The starting design is a nanobody lying across a bacterial BRCT domain-containing protein. Its CDR2 meets a largely nonpolar stretch, its CDR3 reaches a loop and an acidic patch, and its framework covers the target's C-terminal tail.

Target sequence: MAGKTFVLSGALESMGRQEATEKIEALGGKVSGSVSKKTDFLLSGEKSGSKYTKAQELGIAIIDEDAFLALVTGGGFDL

Starting design, numbered sequentially rather than by an antibody scheme: QVQLQESGGGLVQPGGSLRLSCAASGSISHIIDEGWYRQTPGNQRELVATIFNNGEIFYADSLKGRFTISRENAENTVYLQMNSLKPEDTAIYYCKYAEFGDDGYLERYWGQGTQVTVSS

Backbone model:
């Protein structure tokens, strides 16, 4: 997680954007406002949009909330 | 709607290998990520491995290179090759797909789970 740059897109079910940002930063990551070639992950919420399209065009990894929670907690989650 | 069918679980001795399969059926439009998770009794479900939309792969650190995830696009099937199995790998293994549907909304699909038991 350290040194990884995230862009947040859309609404998450389990947390707000500030909470997601705090979790990323606590693990040594960064959050950016726009997708670029330097972006490592786009964290995608409920609705697709221009950030999703840009991430696909640039070949940026896109993760949903389930994968994100697993990455930041090191633990599991309930269904 | 997408439906997932896991197979390949079972009982195996320590040091053995299993290959799990997760076949997806139905309409798949815009895949975000797909992967394998596992859950032991009394614990939360944890990520094992995932393949992102761009083909990059992430493995949980605890696997130490023993598991390999792969995808066969022609069959919409994701595999988890598990080698050098240990008793602590005993769990129900679930596959998961995430995609944006035709309406642009996120859809997440989980399989029913397949039991893997590593015991002498």
């Amino acid at each position: 997680m350290a040194g990884k740059t995230f862009v947040l897109s859309g609404a998450l079910e389990s947390m707000g954007r500030q909470e997601a940002t705090e979790k990323i930063e606590a693990l040594g990551g960064k959050v950016s406002g726009s997708v670029s070639k330097k972006t490592d992950f786009l964290l995608s919420g409920e609705k697709s949009g221009s950030k999703y399209t840009k991430a696909q065009e640039l070949g940026i990894a896109i993760i949903d909330e389930d994968a994100f929670l697993a990455l930041v907690t090191g633990g599991g989650f309930d269904l | 709607q997408v439906q997932l069918q896991e197979s390949g679980g079972g009982l195996v001795q320590p040091g053995g290998s299993l290959r799990l399969s997760c076949a997806a059926s139905g309409s798949i439009s815009h895949i975000i990520d797909e992967g394998w998770y596992r859950q032991t009794p009394g614990n939360q479900r944890e990520l094992v491995a995932t393949i992102f939309n761009n083909g990059e792969i992430f493995y949980a650190d605890s696997l130490k290179g023993r598991f390999t995830i792969s995808r066969e696009n022609a069959e919409n099937t994701v595999y988890l090759q598990m080698n050098s199995l240990k008793p602590e790998d005993t769990a129900i293994y679930y596959c998961k797909y995430a995609e944006f549907g035709d309406d642009g909304y996120l859809e997440r699909y989980w399989g029913q789970g397949t039991q893997v038991t590593v015991s002498s």

The structures and outcomes here are model predictions, and none has been checked by experiment. Each design modifies the best so far, the incumbent, and is compared with it. Substitutions are always in the binder.

Q: In CDR2, F52 rests on target F41, A61 and I63, while N53 and N54 hydrogen-bond to the backbone of target G59, I60 and I62. Does the design with F to S at position 52, N to G at 53 and N to H at 54 lose affinity?

A: Yes, much of the predicted affinity is lost, and no reliable pose emerges. Removing nonpolar cover and hydrogen-bonding amides together probably loosens CDR2.

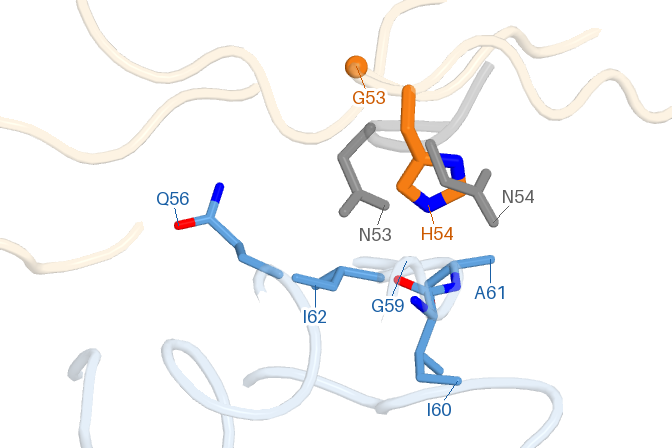
N to H at 54 and N to G at 53, overlaid on the earlier pose near target G59 to I62, with old side chains gray, new ones orange and target residues blue. In every panel, a dashed line is a polar contact in that particular model; the text goes by what most predictions agree on, which may be fewer bonds.

Q: CDR1's I32 leans on target I62 and I63, and CDR3's G104 bonds through its backbone to target S48. In which direction do I to Y at position 32, N to F at 53 and G to W at 104 push binding?

A: Steeply downward in the prediction, with no settled placement. The aromatic rings may crowd these close contacts.

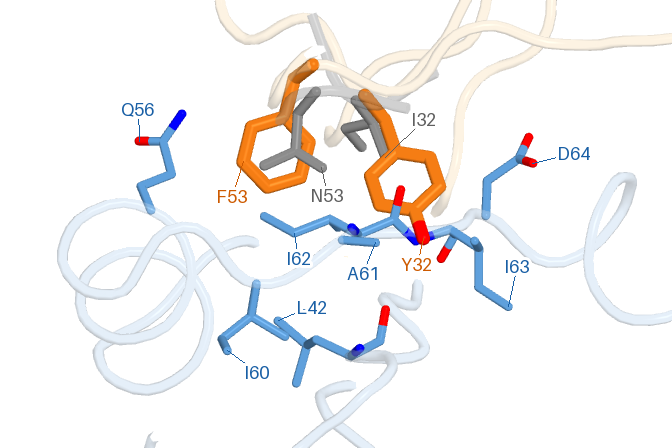
I to Y at 32 and N to F at 53, overlaid on the earlier pose near target I60 to D64.

Q: Binder D33 hydrogen-bonds to target D64's backbone, K96 forms a salt bridge with D64, and F100 touches target S44, K47, S48 and Y52. May I ask whether D to G at position 33, K to N at 96 and F to Y at 100 reduce the hold?

A: Yes, the predicted hold is greatly reduced, and the pose is uncertain. Losing lysine's charge beside an acidic patch is a plausible cause.

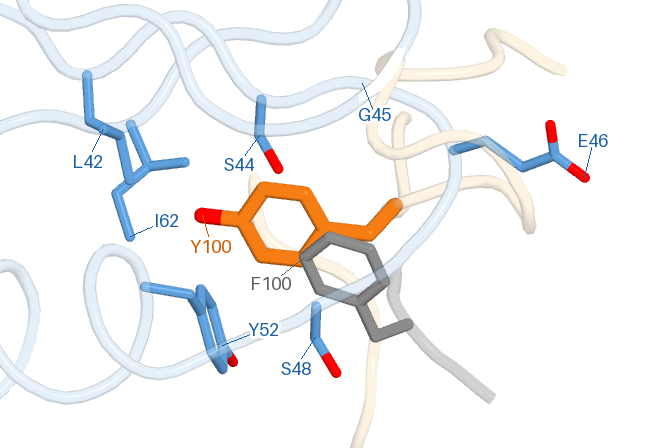
F to Y at 100, overlaid on the earlier pose near target S44, S48 and Y52.

Q: Binder Y105 lies against target K47, and L106 pairs backbones with target E46. What happens if we go with D to A at position 33, Y to F at 105 and L to E at 106?

A: Predicted binding gets weaker, without a dependable pose. Target E46 and D64 may repel the new glutamate.

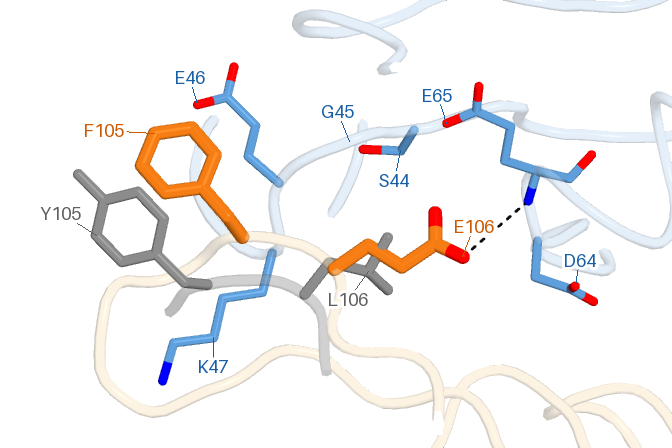
L to E at 106 and Y to F at 105, near target E46, K47 and D64.

Q: Binder H30 grazes target Y52, and R108 forms salt bridges with target E13 and D66. Is binding gained or reduced with H to Y at position 30, I to P at 32, G to L at 104 and R to Y at 108?

A: Sharply reduced, the model predicts, and it cannot place the binder with confidence. Tyrosine cannot replace arginine's charge, and proline may distort CDR1.

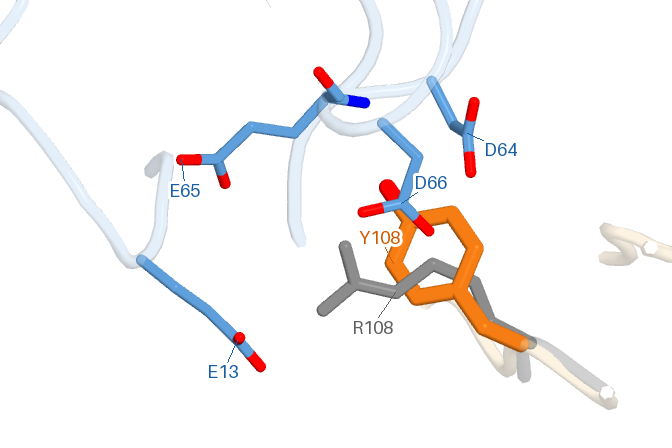
R to Y at 108, overlaid on the earlier pose near target E13 and D66.

Q: Binder I32 and F52 flank target I63, while Y105 and L106 meet target K47 and E46. Does the design with I to V at position 32, F to P at 52, Y to N at 105 and L to K at 106 lose affinity?

A: No, predicted affinity is roughly preserved, and the incumbent stays. Binder V32 shifts to target D64, P52 covers A61 to I63, N105 hydrogen-bonds to K47, and K106 adds a salt bridge with D64. Binder N53, D103 and G104 lose hydrogen bonds, perhaps cancelling the gains.

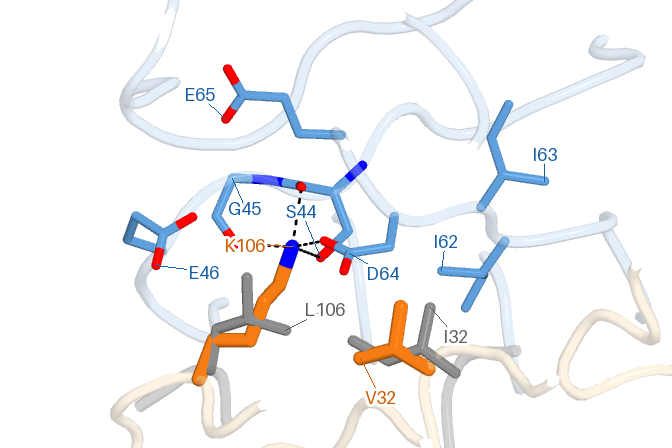
L to K at 106 and I to V at 32, near target S44, E46 and D64.

Q: Binder D33 sits close to the like charge of target D64, and CDR2's F58 touches target L71. In which direction do D to L at position 33 and F to L at 58 push binding?

A: Upward in the prediction, making this the incumbent. Binder L33 nestles against target I63 and D64, while L58 keeps L71 and adds F77 and L79. The framework also gains contacts with the tail. Relieved repulsion and better nonpolar packing may both contribute.

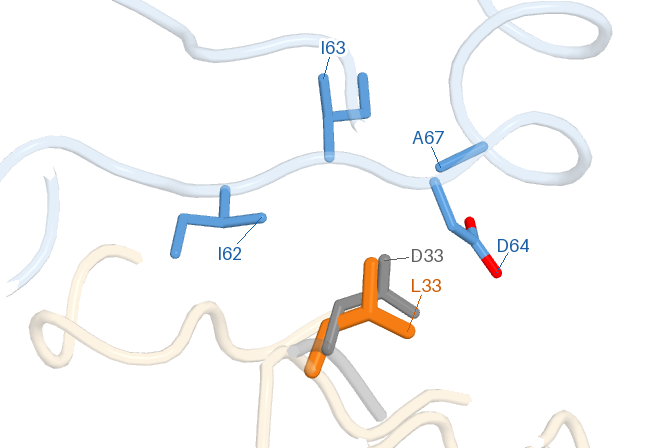
D to L at 33, near target I63 and D64.

Q: Binder I32 touches target I62, and N53 hydrogen-bonds to the backbone of target I60 and I62. Do I to P at position 32 and N to G at 53 reduce the hold?

A: Yes, the modelled hold is far weaker, with no trustworthy pose. Proline restricts the backbone and glycine has no side chain to bond with, so either could be responsible.

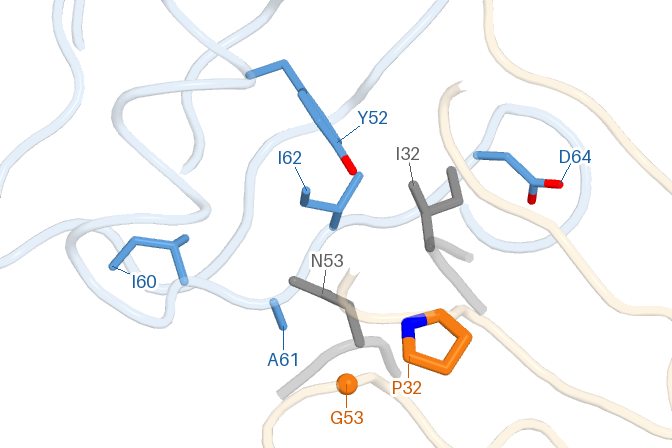
N to G at 53 and I to P at 32, near target I60 to I62.

Q: Binder I32 contacts target I62, F52 covers F41, A61 and I63, and E56 just brushes A61. What happens with I to V at position 32, F to L at 52 and E to R at 56?

A: Predicted binding improves, and this becomes the incumbent. Binder V32 keeps target I62, and L52 keeps F41 and I63. Binder R56 lies on target F41 and hydrogen-bonds to L79's backbone, despite the nearby positive K4. That reach may help, although binder L58 loses target L71 and F77.

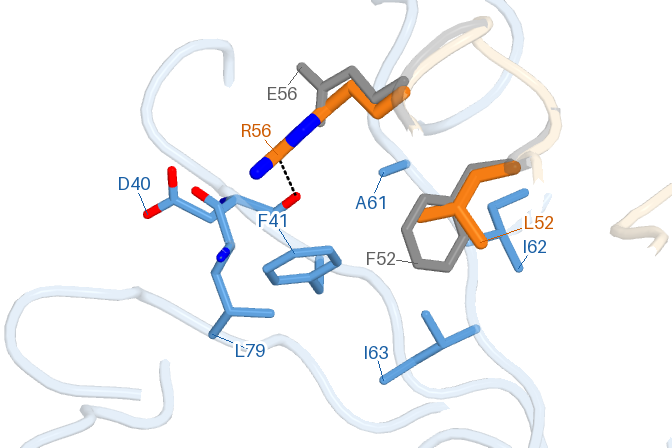
F to L at 52 and E to R at 56, near target F41, I63 and L79.

Q: Binder H30 skims target Y52, N54 bonds to G59's backbone, I57 has no lasting contact, and F100 sits by S48 and Y52. Is binding gained or reduced with H to N at position 30, N to D at 54, I to Y at 57 and F to W at 100?

A: Reduced, as predicted by the model. Binder N30 and Y57 make only glancing contact, and W100 loses target K47. Binder D54 drops the bond to target G59, plausibly because aspartate lacks asparagine's donor group.

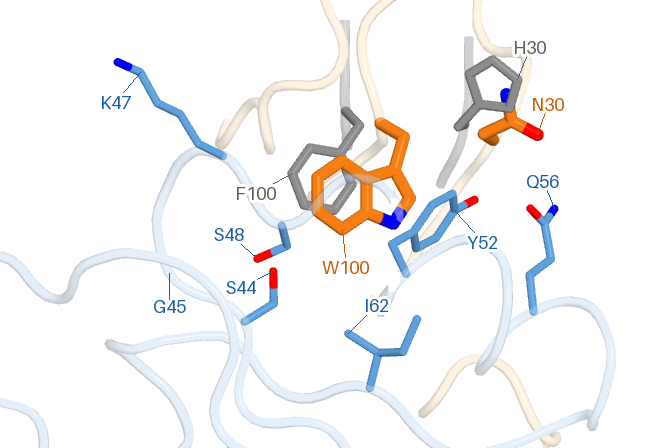
F to W at 100 and H to N at 30, near target S48, Y52 and Q56.

Q: Binder V32 touches target I62, Y105 and L106 line E46 and K47, and R108 bridges E13 and D66. Does the design with V to I at position 32, Y to N at 105, L to T at 106 and R to Y at 108 lose affinity?

A: Yes, the predicted loss is large. Binder I32 keeps its contact, but N105 and T106 hardly reach the target, and Y108 trades salt bridges for packing on target D64. Since N105 was tolerated earlier, positions 106 and 108 are likelier causes.

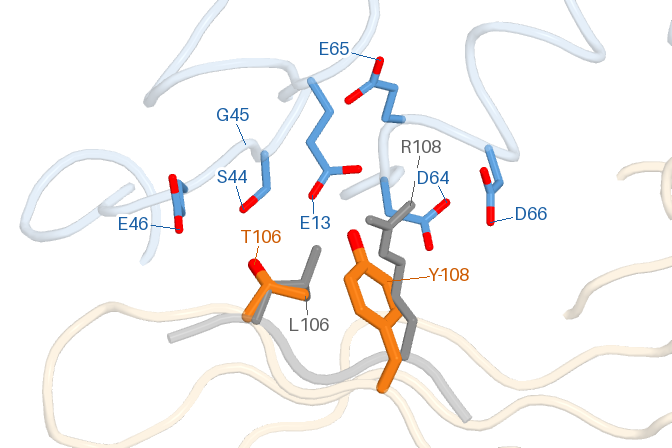
L to T at 106 and R to Y at 108, near target E13, E46 and D66.

Q: Binder E34 and E99 make no steady contact, F100 sits among target S44, K47, S48 and Y52, and Y105 covers E46 and K47. In which direction do E to T at position 34, E to Q at 99, F to T at 100 and Y to F at 105 push binding?

A: Upward in the model, giving a new incumbent. Binder T100 hydrogen-bonds to target Y52, and F105 keeps the tyrosine's contacts. Binder T34 and Q99 still have no steady partner, but shedding negative charge may suit this acidic target.

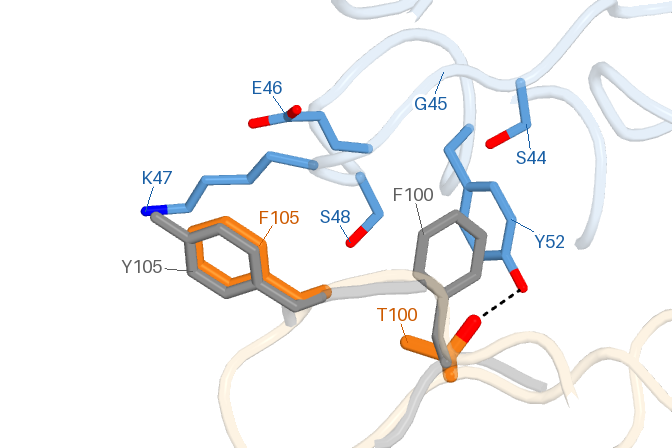
F to T at 100 and Y to F at 105, near target E46, K47 and Y52.

Q: Binder F105 and L106 lie along target E46 and K47, and R108 pairs with E13 and D66. Do F to R at position 105, L to V at 106 and R to Q at 108 reduce the hold?

A: Yes, the computed hold drops greatly, leaving no credible pose. Glutamine cannot form salt bridges, and target K47 may repel the new arginine.

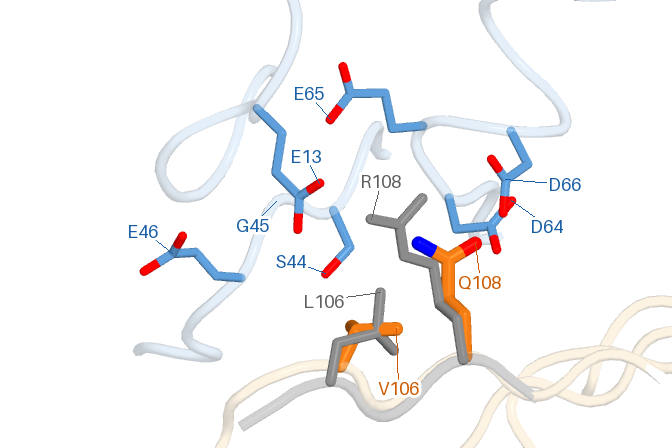
R to Q at 108 and L to V at 106, overlaid on the earlier pose near target E13, E46 and D66.

Q: Binder N53 and N54 hydrogen-bond to target Q56 and the backbone from G59 to I62, and K96 bridges D64 and D66. What happens with N to V at position 53, N to F at 54 and K to R at 96?

A: Predicted binding gets much weaker, and the placement is unresolved. Arginine keeps the charge, so the lost amides seem the likelier cause.

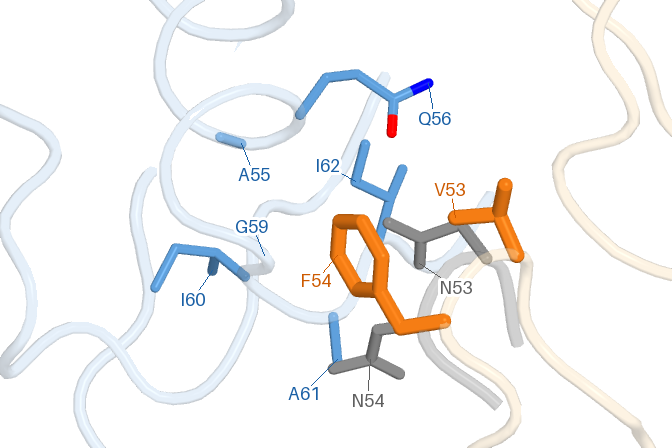
N to V at 53 and N to F at 54, overlaid on the earlier pose near target Q56 and G59 to I62.

Q: Binder G104 bonds to target S48, F105 covers E46 and K47, and R108 engages E13 and D66. Is binding gained or reduced with G to T at position 104, F to A at 105 and R to Y at 108?

A: Heavily reduced in the prediction, and the pose moves. Binder T104 loses target S48, A105 loses steady contact, and Y108 bonds to S44's backbone and touches D64. That apparently cannot make up for the lost loop contacts and salt bridges.

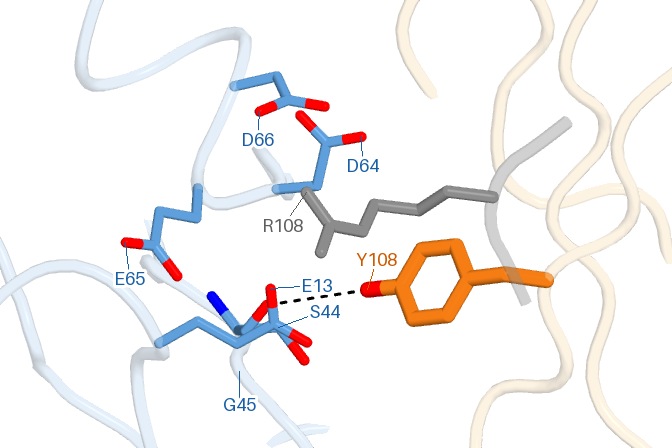
R to Y at 108, near target E13, S44, D64 and D66.

Q: Binder V32 touches target Y52 and I62, L52 rests on I63, and R108 pairs with E13 and D66. Does the design with V to L at position 32, L to K at 52 and R to K at 108 lose affinity?

A: Yes, predicted affinity falls far, with no convincing pose. A charge against target I63 is probably costly, and lysine may not span the acids as arginine does.

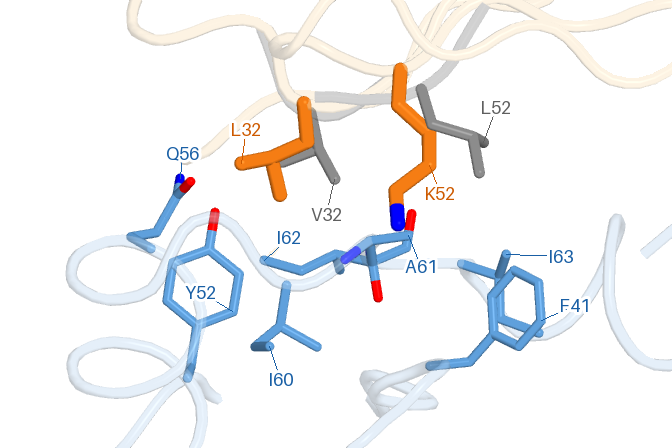
L to K at 52 and V to L at 32, overlaid on the earlier pose near target Y52, I62 and I63.

The best design is the remaining incumbent, with a confidently modelled interface and far better predicted binding than the start. It carries forward V32, L33, T34, L52, R56, L58, Q99, T100 and F105.

Final sequence: QVQLQESGGGLVQPGGSLRLSCAASGSISHIVLTGWYRQTPGNQRELVATILNNGRILYADSLKGRFTISRENAENTVYLQMNSLKPEDTAIYYCKYAQTGDDGFLERYWGQGTQVTVSS

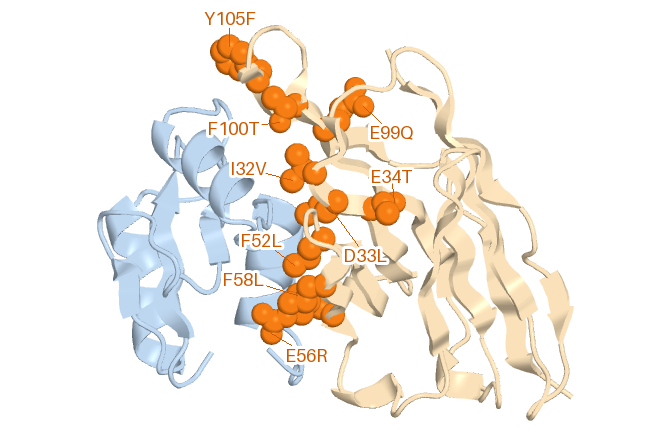
The final complex, with the target pale blue, the binder pale orange and side chains that differ from the start as orange spheres.

Because substitutions came in groups, their individual roles are inferred. The predictions favor modest nonpolar side chains at binder positions 32, 33 and 52, over target I62 and I63, and asparagines at 53 and 54 to bond with the neighboring backbone. They favor positive K96 and R108 facing target E13, D64 and D66. Along the target's E46 to S48 loop they favor G104, a ring at 105 and preserved backbone pairing at 106, with a small polar residue at 100 for target Y52. Binder R56, L58 and the framework hold the tail around target F77 and L79.

The predictions argue against acids near the acidic patch, proline at 32, serine or lysine at 52, a side chain at 104, and replacing N53, N54, K96 or R108.